# Nanobody design against DNA polymerase III subunit beta

The target was DNA polymerase III subunit beta from Sphingomonadales, possibly a single domain of it.

Target sequence: MDTQTVISRLRKNKRQLRAAGLREISLFGSTATGKQSDTSDVDLAVRLDDVANLDLFRFAALTEKVRHLLGTPVDIVVEPARNPRIQEQINRDRLRVF

Starting nanobody, numbered sequentially along the chain: QVQLQESGGGLVQAGGSLTLSCAVSGLTFSTYSMGWFRQAPGKEREFVAAISSRDGSTYYTDSVKGRFTISRDNAKNTVFLQMNSLKPEDTAVYYCAADRSRDYYETGGRADPDYWGQGTQVTVSS

Modelled complex:
Amino acid sequence: MDTQTVISRLRKNKRQLRAAGLREISLFGSTATGKQSDTSDVDLAVRLDDVANLDLFRFAALTEKVRHLLGTPVDIVVEPARNPRIQEQINRDRLRVF
Amino acid sequence: QVQLQESGGGLVQAGGSLTLSCAVSGLTFSTYSMGWFRQAPGKEREFVAAISSRDGSTYYTDSVKGRFTISRDNAKNTVFLQMNSLKPEDTAVYYCAADRSRDYYETGGRADPDYWGQGTQVTVSS
């Protein structure tokens, strides 16, 4: 999926995503740099309103919501990332959507 | 040996109701968050609902909110999915899942529960 289509779909659904607890969304990785292939997942970095109660199933629900809205596989990282290598990639490649 | 056994599936007309159950053995049930996933023919397995072991919070995919209710009975080691106002789009194999990971940061960011059940078929006719 091309970068502008991803941005447009996320922005169109901003109110719904904010209601689900997503304060900020950015693209990173190949979709953010325009180097995606047919098999690339869309890499998203998000900041949440409340990370204290984030568990695997709450994260699964969040991921499913975004995957459904985009219609393509996504990889979501909640910032700040625990893996500093991933956080460096996010910082380098970031394309902020909202 | 951990076992998750779903039951309660079947054929139902649109607008009808079913209750799915998942009986769990071989683990300390109260420490596991429980979830339901489903897979329709030719589609990927998708999240449906979950109930947290920490505070009992529930989560639902948008397409089932207001129609489905997840609950658990720790005394019976059982999680339930009450499915009301069923639609043909709800037709799928439904899977129970269990996960003790309580912190997203320990999992690396993908939903991959510790244990899966065998699945139960739900078919909703129009």

Every structure here, and every gain, loss or lack of effect, was estimated by computation rather than measured.

## CDR3 and CDR2 around the target's Phe57 and Phe59

The first round put alanine in place of the binder's Gly109, a CDR3 residue that grazed the target's Phe59. The change was expected to hurt relative to the starting design, which served as the reference. The complex could no longer be modelled reliably, perhaps because the loop needed glycine's flexibility or small size.

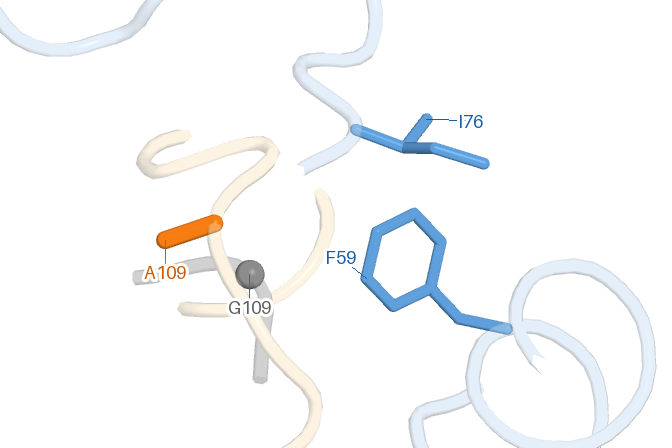
Alanine in place of Gly109 near the target's Phe59 and Ile76, with the old side chain gray, the new one orange and target residues blue. These views use one predicted model apiece and draw its polar contacts as dashes; the text follows the consensus of the predictions, so the two can differ.

Next came glycine in place of Thr107, which had no consistent target contact, and serine in place of Gly109 beside the target's Phe59. Together they were expected to hurt, and the binding position became uncertain. Their effects could not be separated, though Gly109 had again gained a side chain.

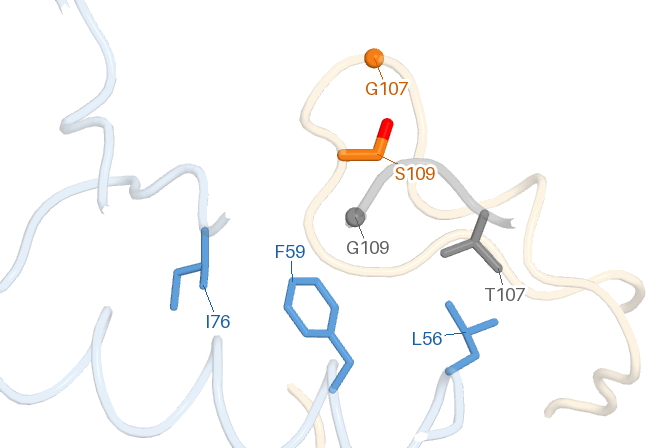
Glycine in place of Thr107 and serine in place of Gly109, overlaid on the earlier pose with the target's Leu56, Phe59 and Ile76.

In CDR2, phenylalanine was tried in place of Ala50, which lay against the target's Phe57. This was expected to hurt. No dependable arrangement emerged, and a plausible reading was that the added ring took space the target's own ring needed.

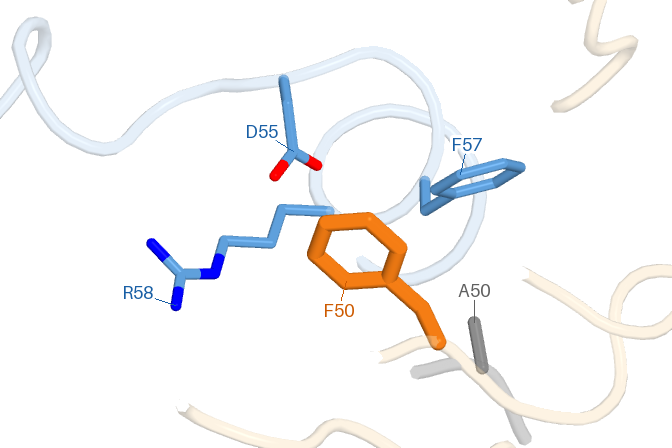
Phenylalanine in place of Ala50, with the target's Asp55, Phe57 and Arg58.

Phenylalanine in place of Thr107 then altered the CDR3 position that lacked a regular partner on the target. It too was expected to hurt, leaving the complex poorly defined. The loop may have had no room for an aromatic ring there.

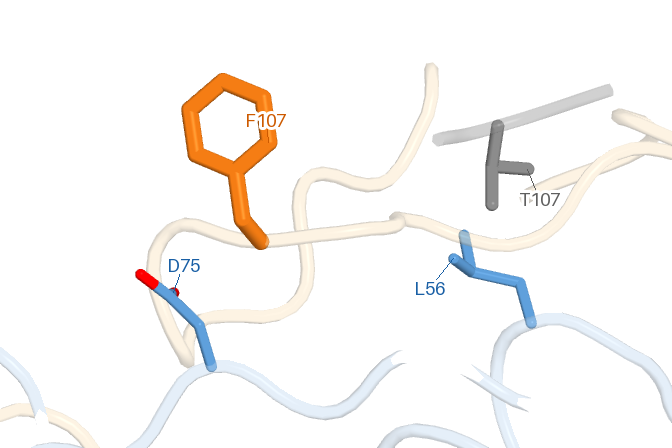
Phenylalanine in place of Thr107, overlaid on the earlier pose with the target's Leu56 and Asp75.

## The length of CDR3

One round combined lysine in place of Asp103 with tyrosine in place of Glu106. The old residues brushed the target's Leu54 and Arg82, respectively. The pair was expected to make little difference, and the reference stood. Neither new residue kept a stable contact. The binder's Arg102 gained a hydrogen bond to the backbone of the target's Leu54, while its Tyr104 stopped resting against the target's Val78, so gain and loss may have cancelled.

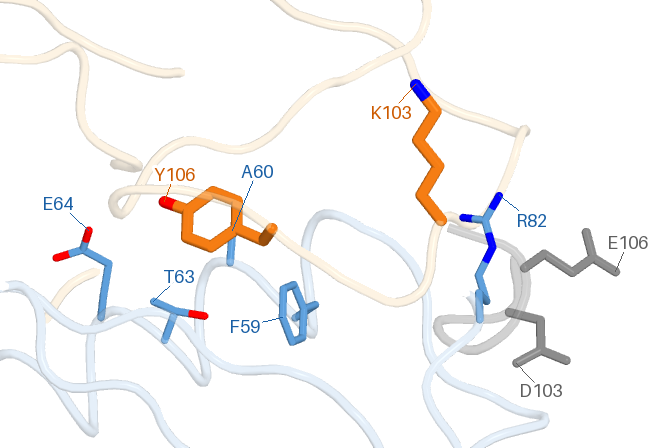
Lysine in place of Asp103 and tyrosine in place of Glu106, with the old binder overlaid on the new pose near the target's Phe59, Ala60, Thr63, Glu64 and Arg82.

Leucine in place of Asp112 changed a residue only marginally in contact with the target's Leu56. Despite the hydrophobic neighbour, it was expected to hurt. The variant had no trustworthy placement, and the old contact was too faint to explain why.

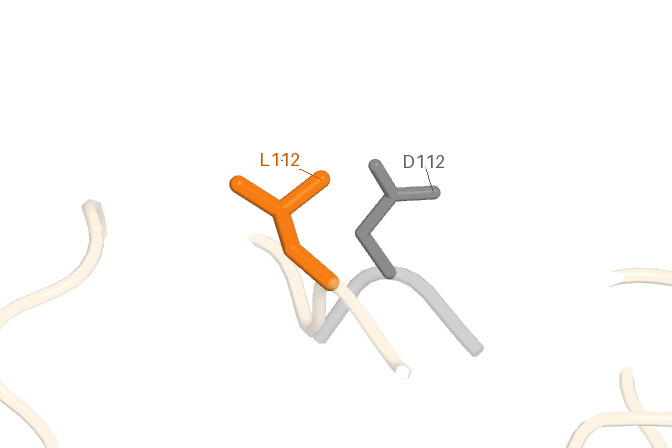
Leucine in place of Asp112, with no target residue near enough to draw.

Tyrosine in place of Asp112 followed, at the same fringe of the target's Leu56. It was also expected to hurt, and the complex was again uncertain. The aspartate may have mattered more for the loop's shape than for touching the target.

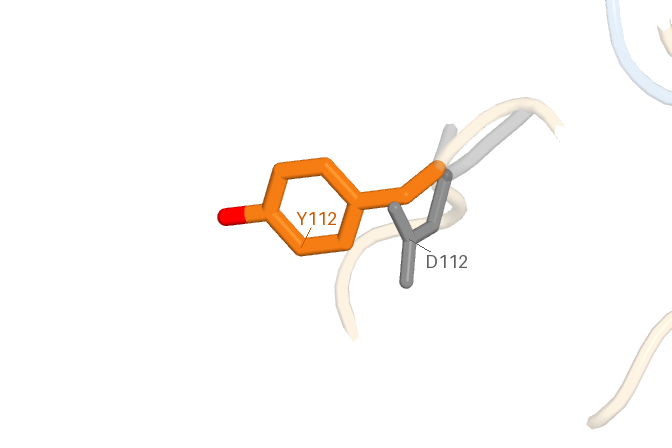
Tyrosine in place of Asp112, overlaid on the earlier pose, with no target residue near enough to draw.

With leucine in place of Gly109, a branched hydrophobic group replaced the residue skimming the target's Phe59. The change was expected to hurt and gave no reliable complex. Every variant with a side chain here had fared worse, suggesting a tight space or a turn that required glycine.

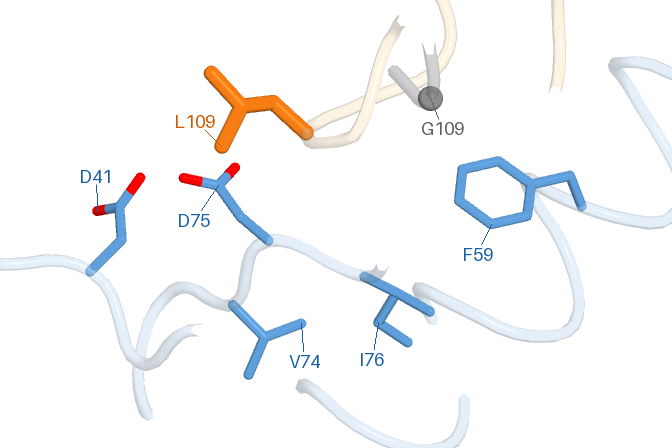
Leucine in place of Gly109, overlaid on the earlier pose with the target's Asp41, Phe59, Val74, Asp75 and Ile76.

Aspartate was then put in place of Ser101, which lightly touched the target's Leu56. This was expected to help, and it became the reference. The new side chain sat near the target's Asp55, a normally unfavourable pairing of like charges, so its contacts did not explain the gain. An effect on CDR3's conformation was possible.

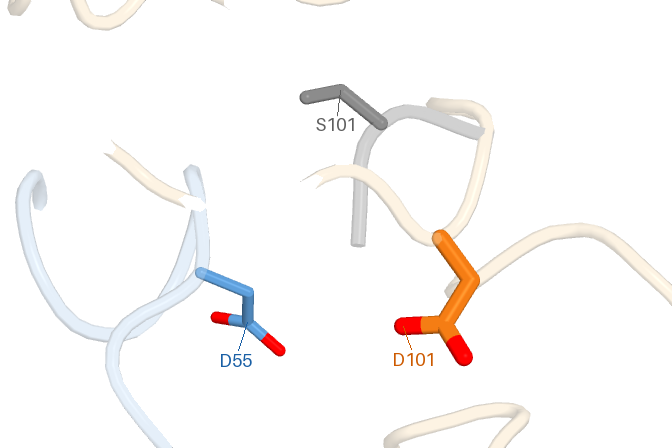
Aspartate in place of Ser101 near the target's Asp55, with the old binder overlaid on the new pose.

## CDR3 against the target's Leu54, Leu56 and Phe57

The binder's Pro113 rested against the target's Leu56 and Phe57. Methionine in place of Pro113 was expected to hurt badly. The nanobody could not be positioned with confidence, which suggested that this reference relied on proline's fit or its rigid backbone.

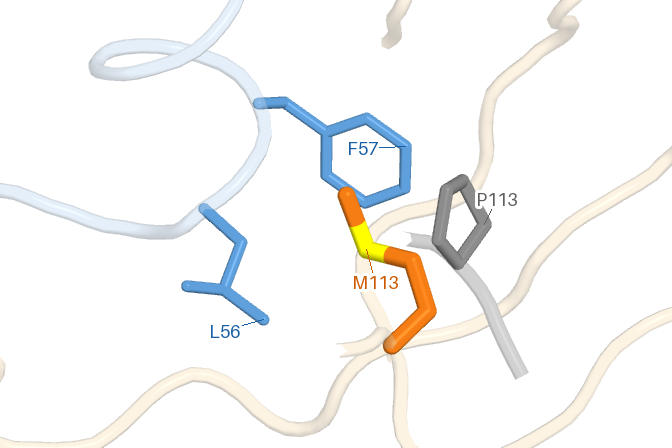
Methionine in place of Pro113, with the target's Leu56 and Phe57.

Alanine in place of Pro113 put a smaller residue against the same target pair. It was expected to hurt, though less severely, and also left the complex unresolved. Excess bulk alone therefore seemed unlikely to explain this position's sensitivity.

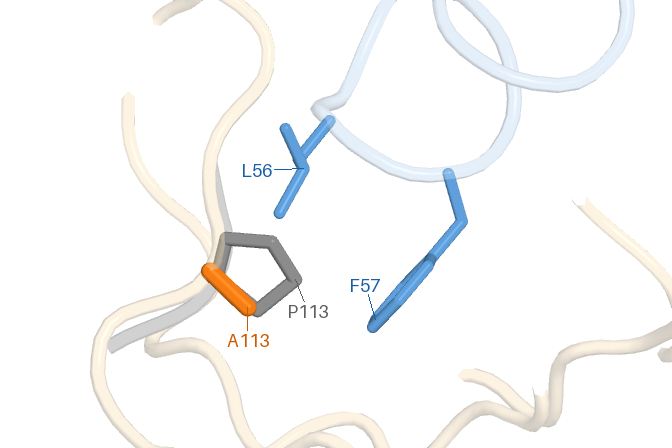
Alanine in place of Pro113, with the target's Leu56 and Phe57.

Isoleucine went in place of both Asp101, near the target's Asp55, and Tyr104. The tyrosine lay against the target's Leu54, Phe59 and Val78, hydrogen bonded to the Val78 backbone, and paired its own backbone with that of Leu54. The combination was expected to hurt. No credible placement remained. Losing so well connected a tyrosine was a likely cause, but the round did not isolate it.

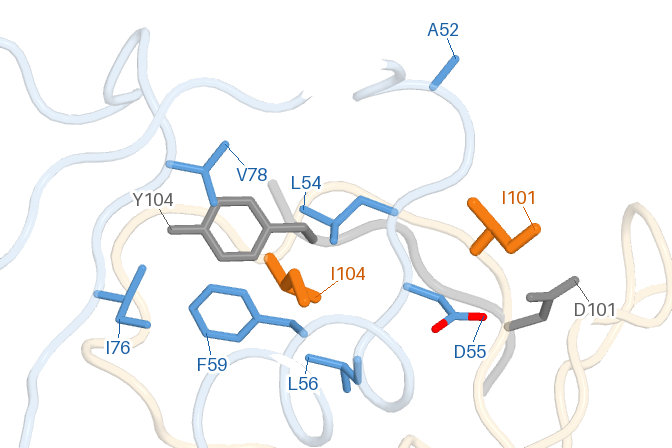
Isoleucine in place of Asp101 and Tyr104, with target residues including Leu54, Asp55, Phe59 and Val78.

Tryptophan in place of Tyr104 kept an aromatic ring among the target's Leu54, Phe59 and Val78. Even so, it was expected to hurt, and the complex was ill defined. Like isoleucine, tryptophan differs in shape and lacks the hydroxyl, so the site probably suited tyrosine specifically.

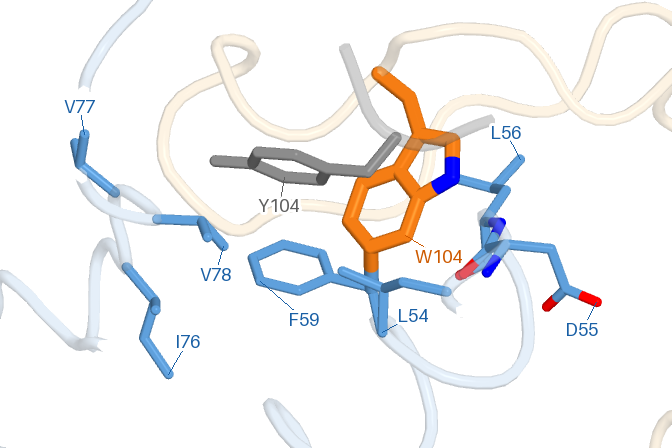
Tryptophan in place of Tyr104, with target residues including Leu54, Phe59, Ile76 and Val78.

Serine was tried in place of Thr107, which in this reference leaned on the target's Leu56. It was expected to have essentially no effect and was not kept. Serine only grazed Leu56, implying that threonine's methyl group added little and that a small hydroxyl side chain sufficed.

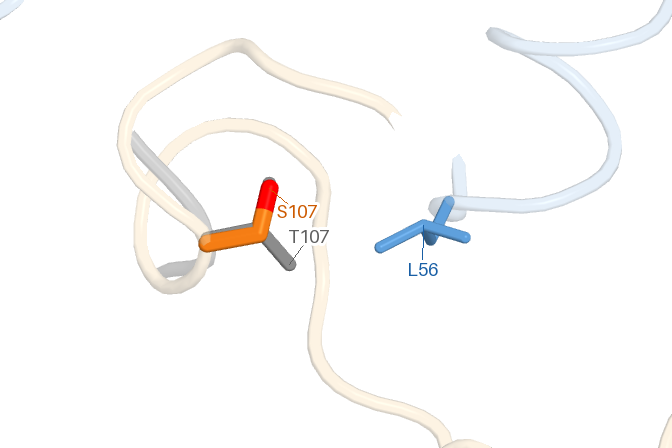
Serine in place of Thr107, with the target's Leu56.

## CDR2 along the target's Asp55 to Ala61

The next round paired isoleucine in place of Ser52 with methionine in place of Tyr59. The serine had just reached the target's Asp55, while the tyrosine lay along the target's Arg58 and hydrogen bonded to it. These changes were expected to help, and both entered the reference. Ile52 now met the target's Phe57, and Met59 spanned its Phe57, Arg58 and Ala61. The binder's Asp55 and Ser57 gained a salt bridge and a hydrogen bond, respectively, to that arginine, and framework Phe47 reached the target's Glu64. Fuller hydrophobic enclosure of Phe57 probably contributed, though neither change could be credited alone.

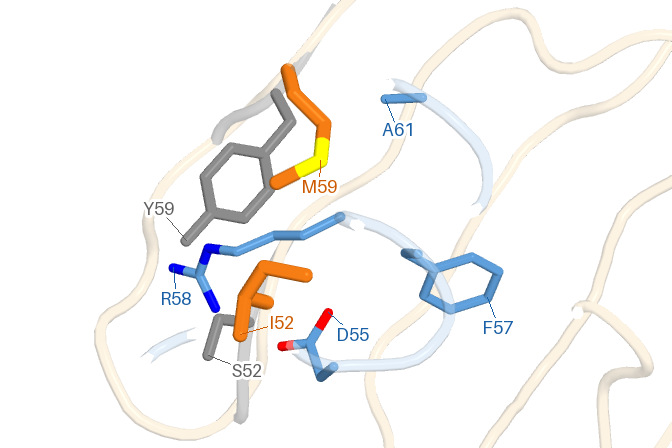
Isoleucine in place of Ser52 and methionine in place of Tyr59, with the target's Asp55, Phe57, Arg58 and Ala61.

Asparagine in place of Arg54 came with glutamate in place of Pro113. The arginine formed a salt bridge with the target's Asp55 while sitting near its like-charged Arg58, and the proline contacted the target's Leu56 and Phe57. The pair was expected to hurt. The nanobody shifted, and neither new residue held a contact. Its Phe47 traded the target's Glu64 for Phe57 and its Asp99 bonded to the target's Leu56 backbone, but Ile52 left Phe57 and the binder's Asp55 lost its bridge to Arg58. Removing the arginine's salt bridge or adding charge beside hydrophobic residues could each have been responsible.

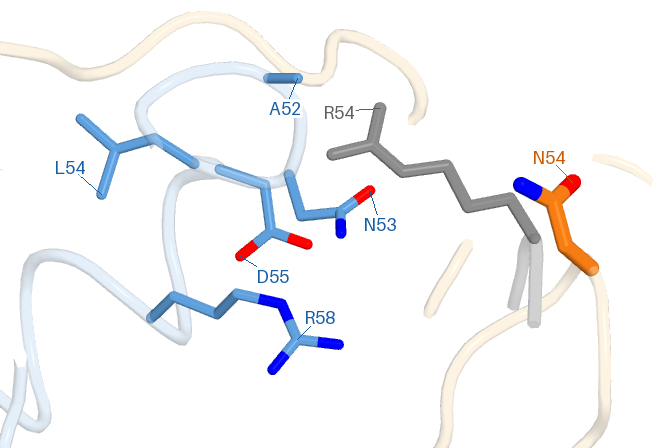
Asparagine in place of Arg54, with the target's Ala52, Asn53, Leu54, Asp55 and Arg58.

## CDR3 along the target's Val51 to Phe57

Tyrosine in place of Asp112 was tried on the updated reference, where the aspartate still only brushed the target's Leu56. Once more it was expected to hurt. The tyrosine made no closer contact, while the binder's Phe47 and Ala111 lost touch with the target's Glu64 and Ala60, respectively. That was consistent with an indirect, structural role for the aspartate.

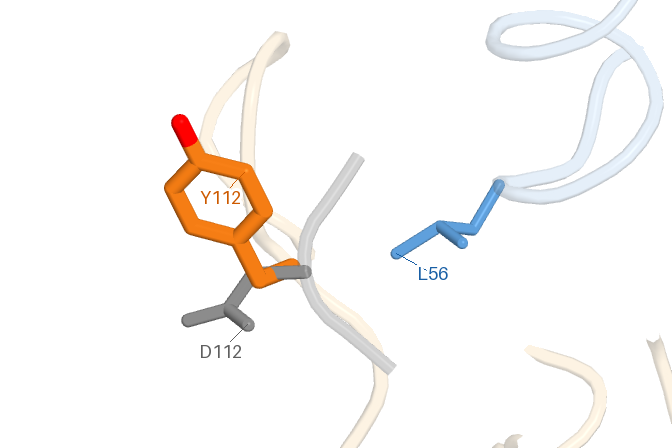
Tyrosine in place of Asp112, with the target's Leu56.

Asparagine in place of Asp103 removed a charge from a residue skirting the target's Leu54. This was expected to help and was carried forward. The asparagine hydrogen bonded to the backbone of the target's Val51 and Ala52. Its amide can donate to backbone carbonyls, which aspartate normally cannot, and the lysine tried earlier had found no lasting contact there.

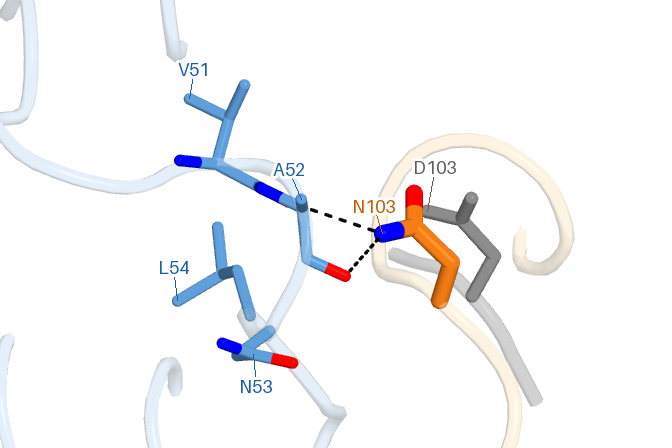
Asparagine in place of Asp103, with the target's Val51, Ala52, Asn53 and Leu54.

Methionine in place of Pro113 was then revisited, with the proline now resting only on the target's Leu56. This time it was expected to help, and it joined the reference. Met113 reached both Leu56 and Phe57, and the binder's Thr107 gained contact with Leu56. Its Asp101 was no longer close to the target's Asp55, although its Glu44 approached the like-charged target Asp41. The intervening changes at positions 52, 59 and 103 may have settled the interface so that a flexible hydrophobic chain could replace proline.

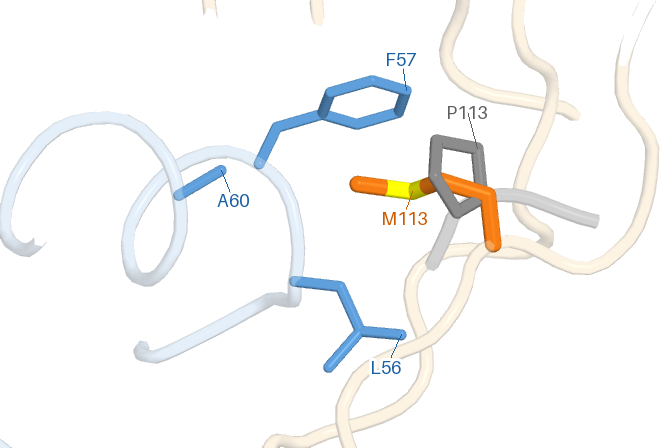
Methionine in place of Pro113, with the target's Leu56, Phe57 and Ala60.

## The whole interface

That variant was the best overall, carrying Ile52, Met59, Asp101, Asn103 and Met113. It was predicted to be far better than the start, with a confidently modelled interface.

Final nanobody: QVQLQESGGGLVQAGGSLTLSCAVSGLTFSTYSMGWFRQAPGKEREFVAAIISRDGSTMYTDSVKGRFTISRDNAKNTVFLQMNSLKPEDTAVYYCAADRDRNYYETGGRADMDYWGQGTQVTVSS

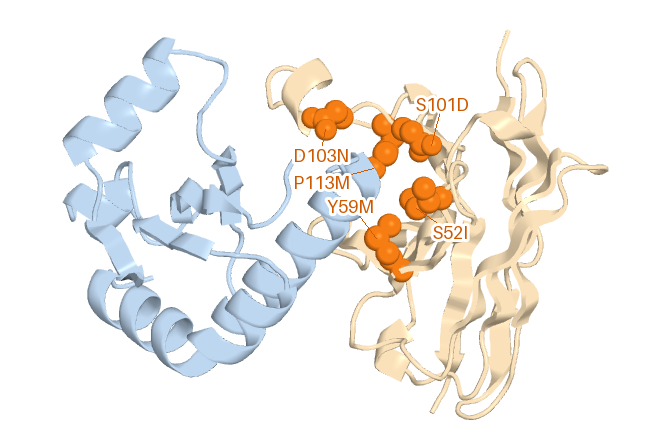
The final complex, with the target pale blue, the binder pale orange and side chains that differ from the start as orange spheres.

The predictions favoured a largely hydrophobic cradle for the target's Phe57, built from the binder's Ser33, Phe37, Ala50, Ile52, Met59, Ala97 and Met113. Position 50 did better small, and methionine at 113 was favoured only after other changes, so it should be judged in context.

In CDR3, they favoured Tyr104 against the target's Leu54, Phe59 and Val78, and an amide at 103 for the backbone of its Val51 and Ala52. Aspartate at 101 was preferred to serine for unclear reasons. The binder's Tyr105, never varied, bonded to the target's backbone from Val78 to Pro80. Around the edge, the binder's Arg54, Asp62 and Glu46 formed modelled salt bridges with the target's Asp55, Lys65 and Arg67, respectively, though none was tested alone.

The predictions argued against any of the tested replacements for the binder's Gly109 or Tyr104, phenylalanine at 50 or 107, and leucine or tyrosine at 112. Residues that hardly touched the target were often poor places to add bulk.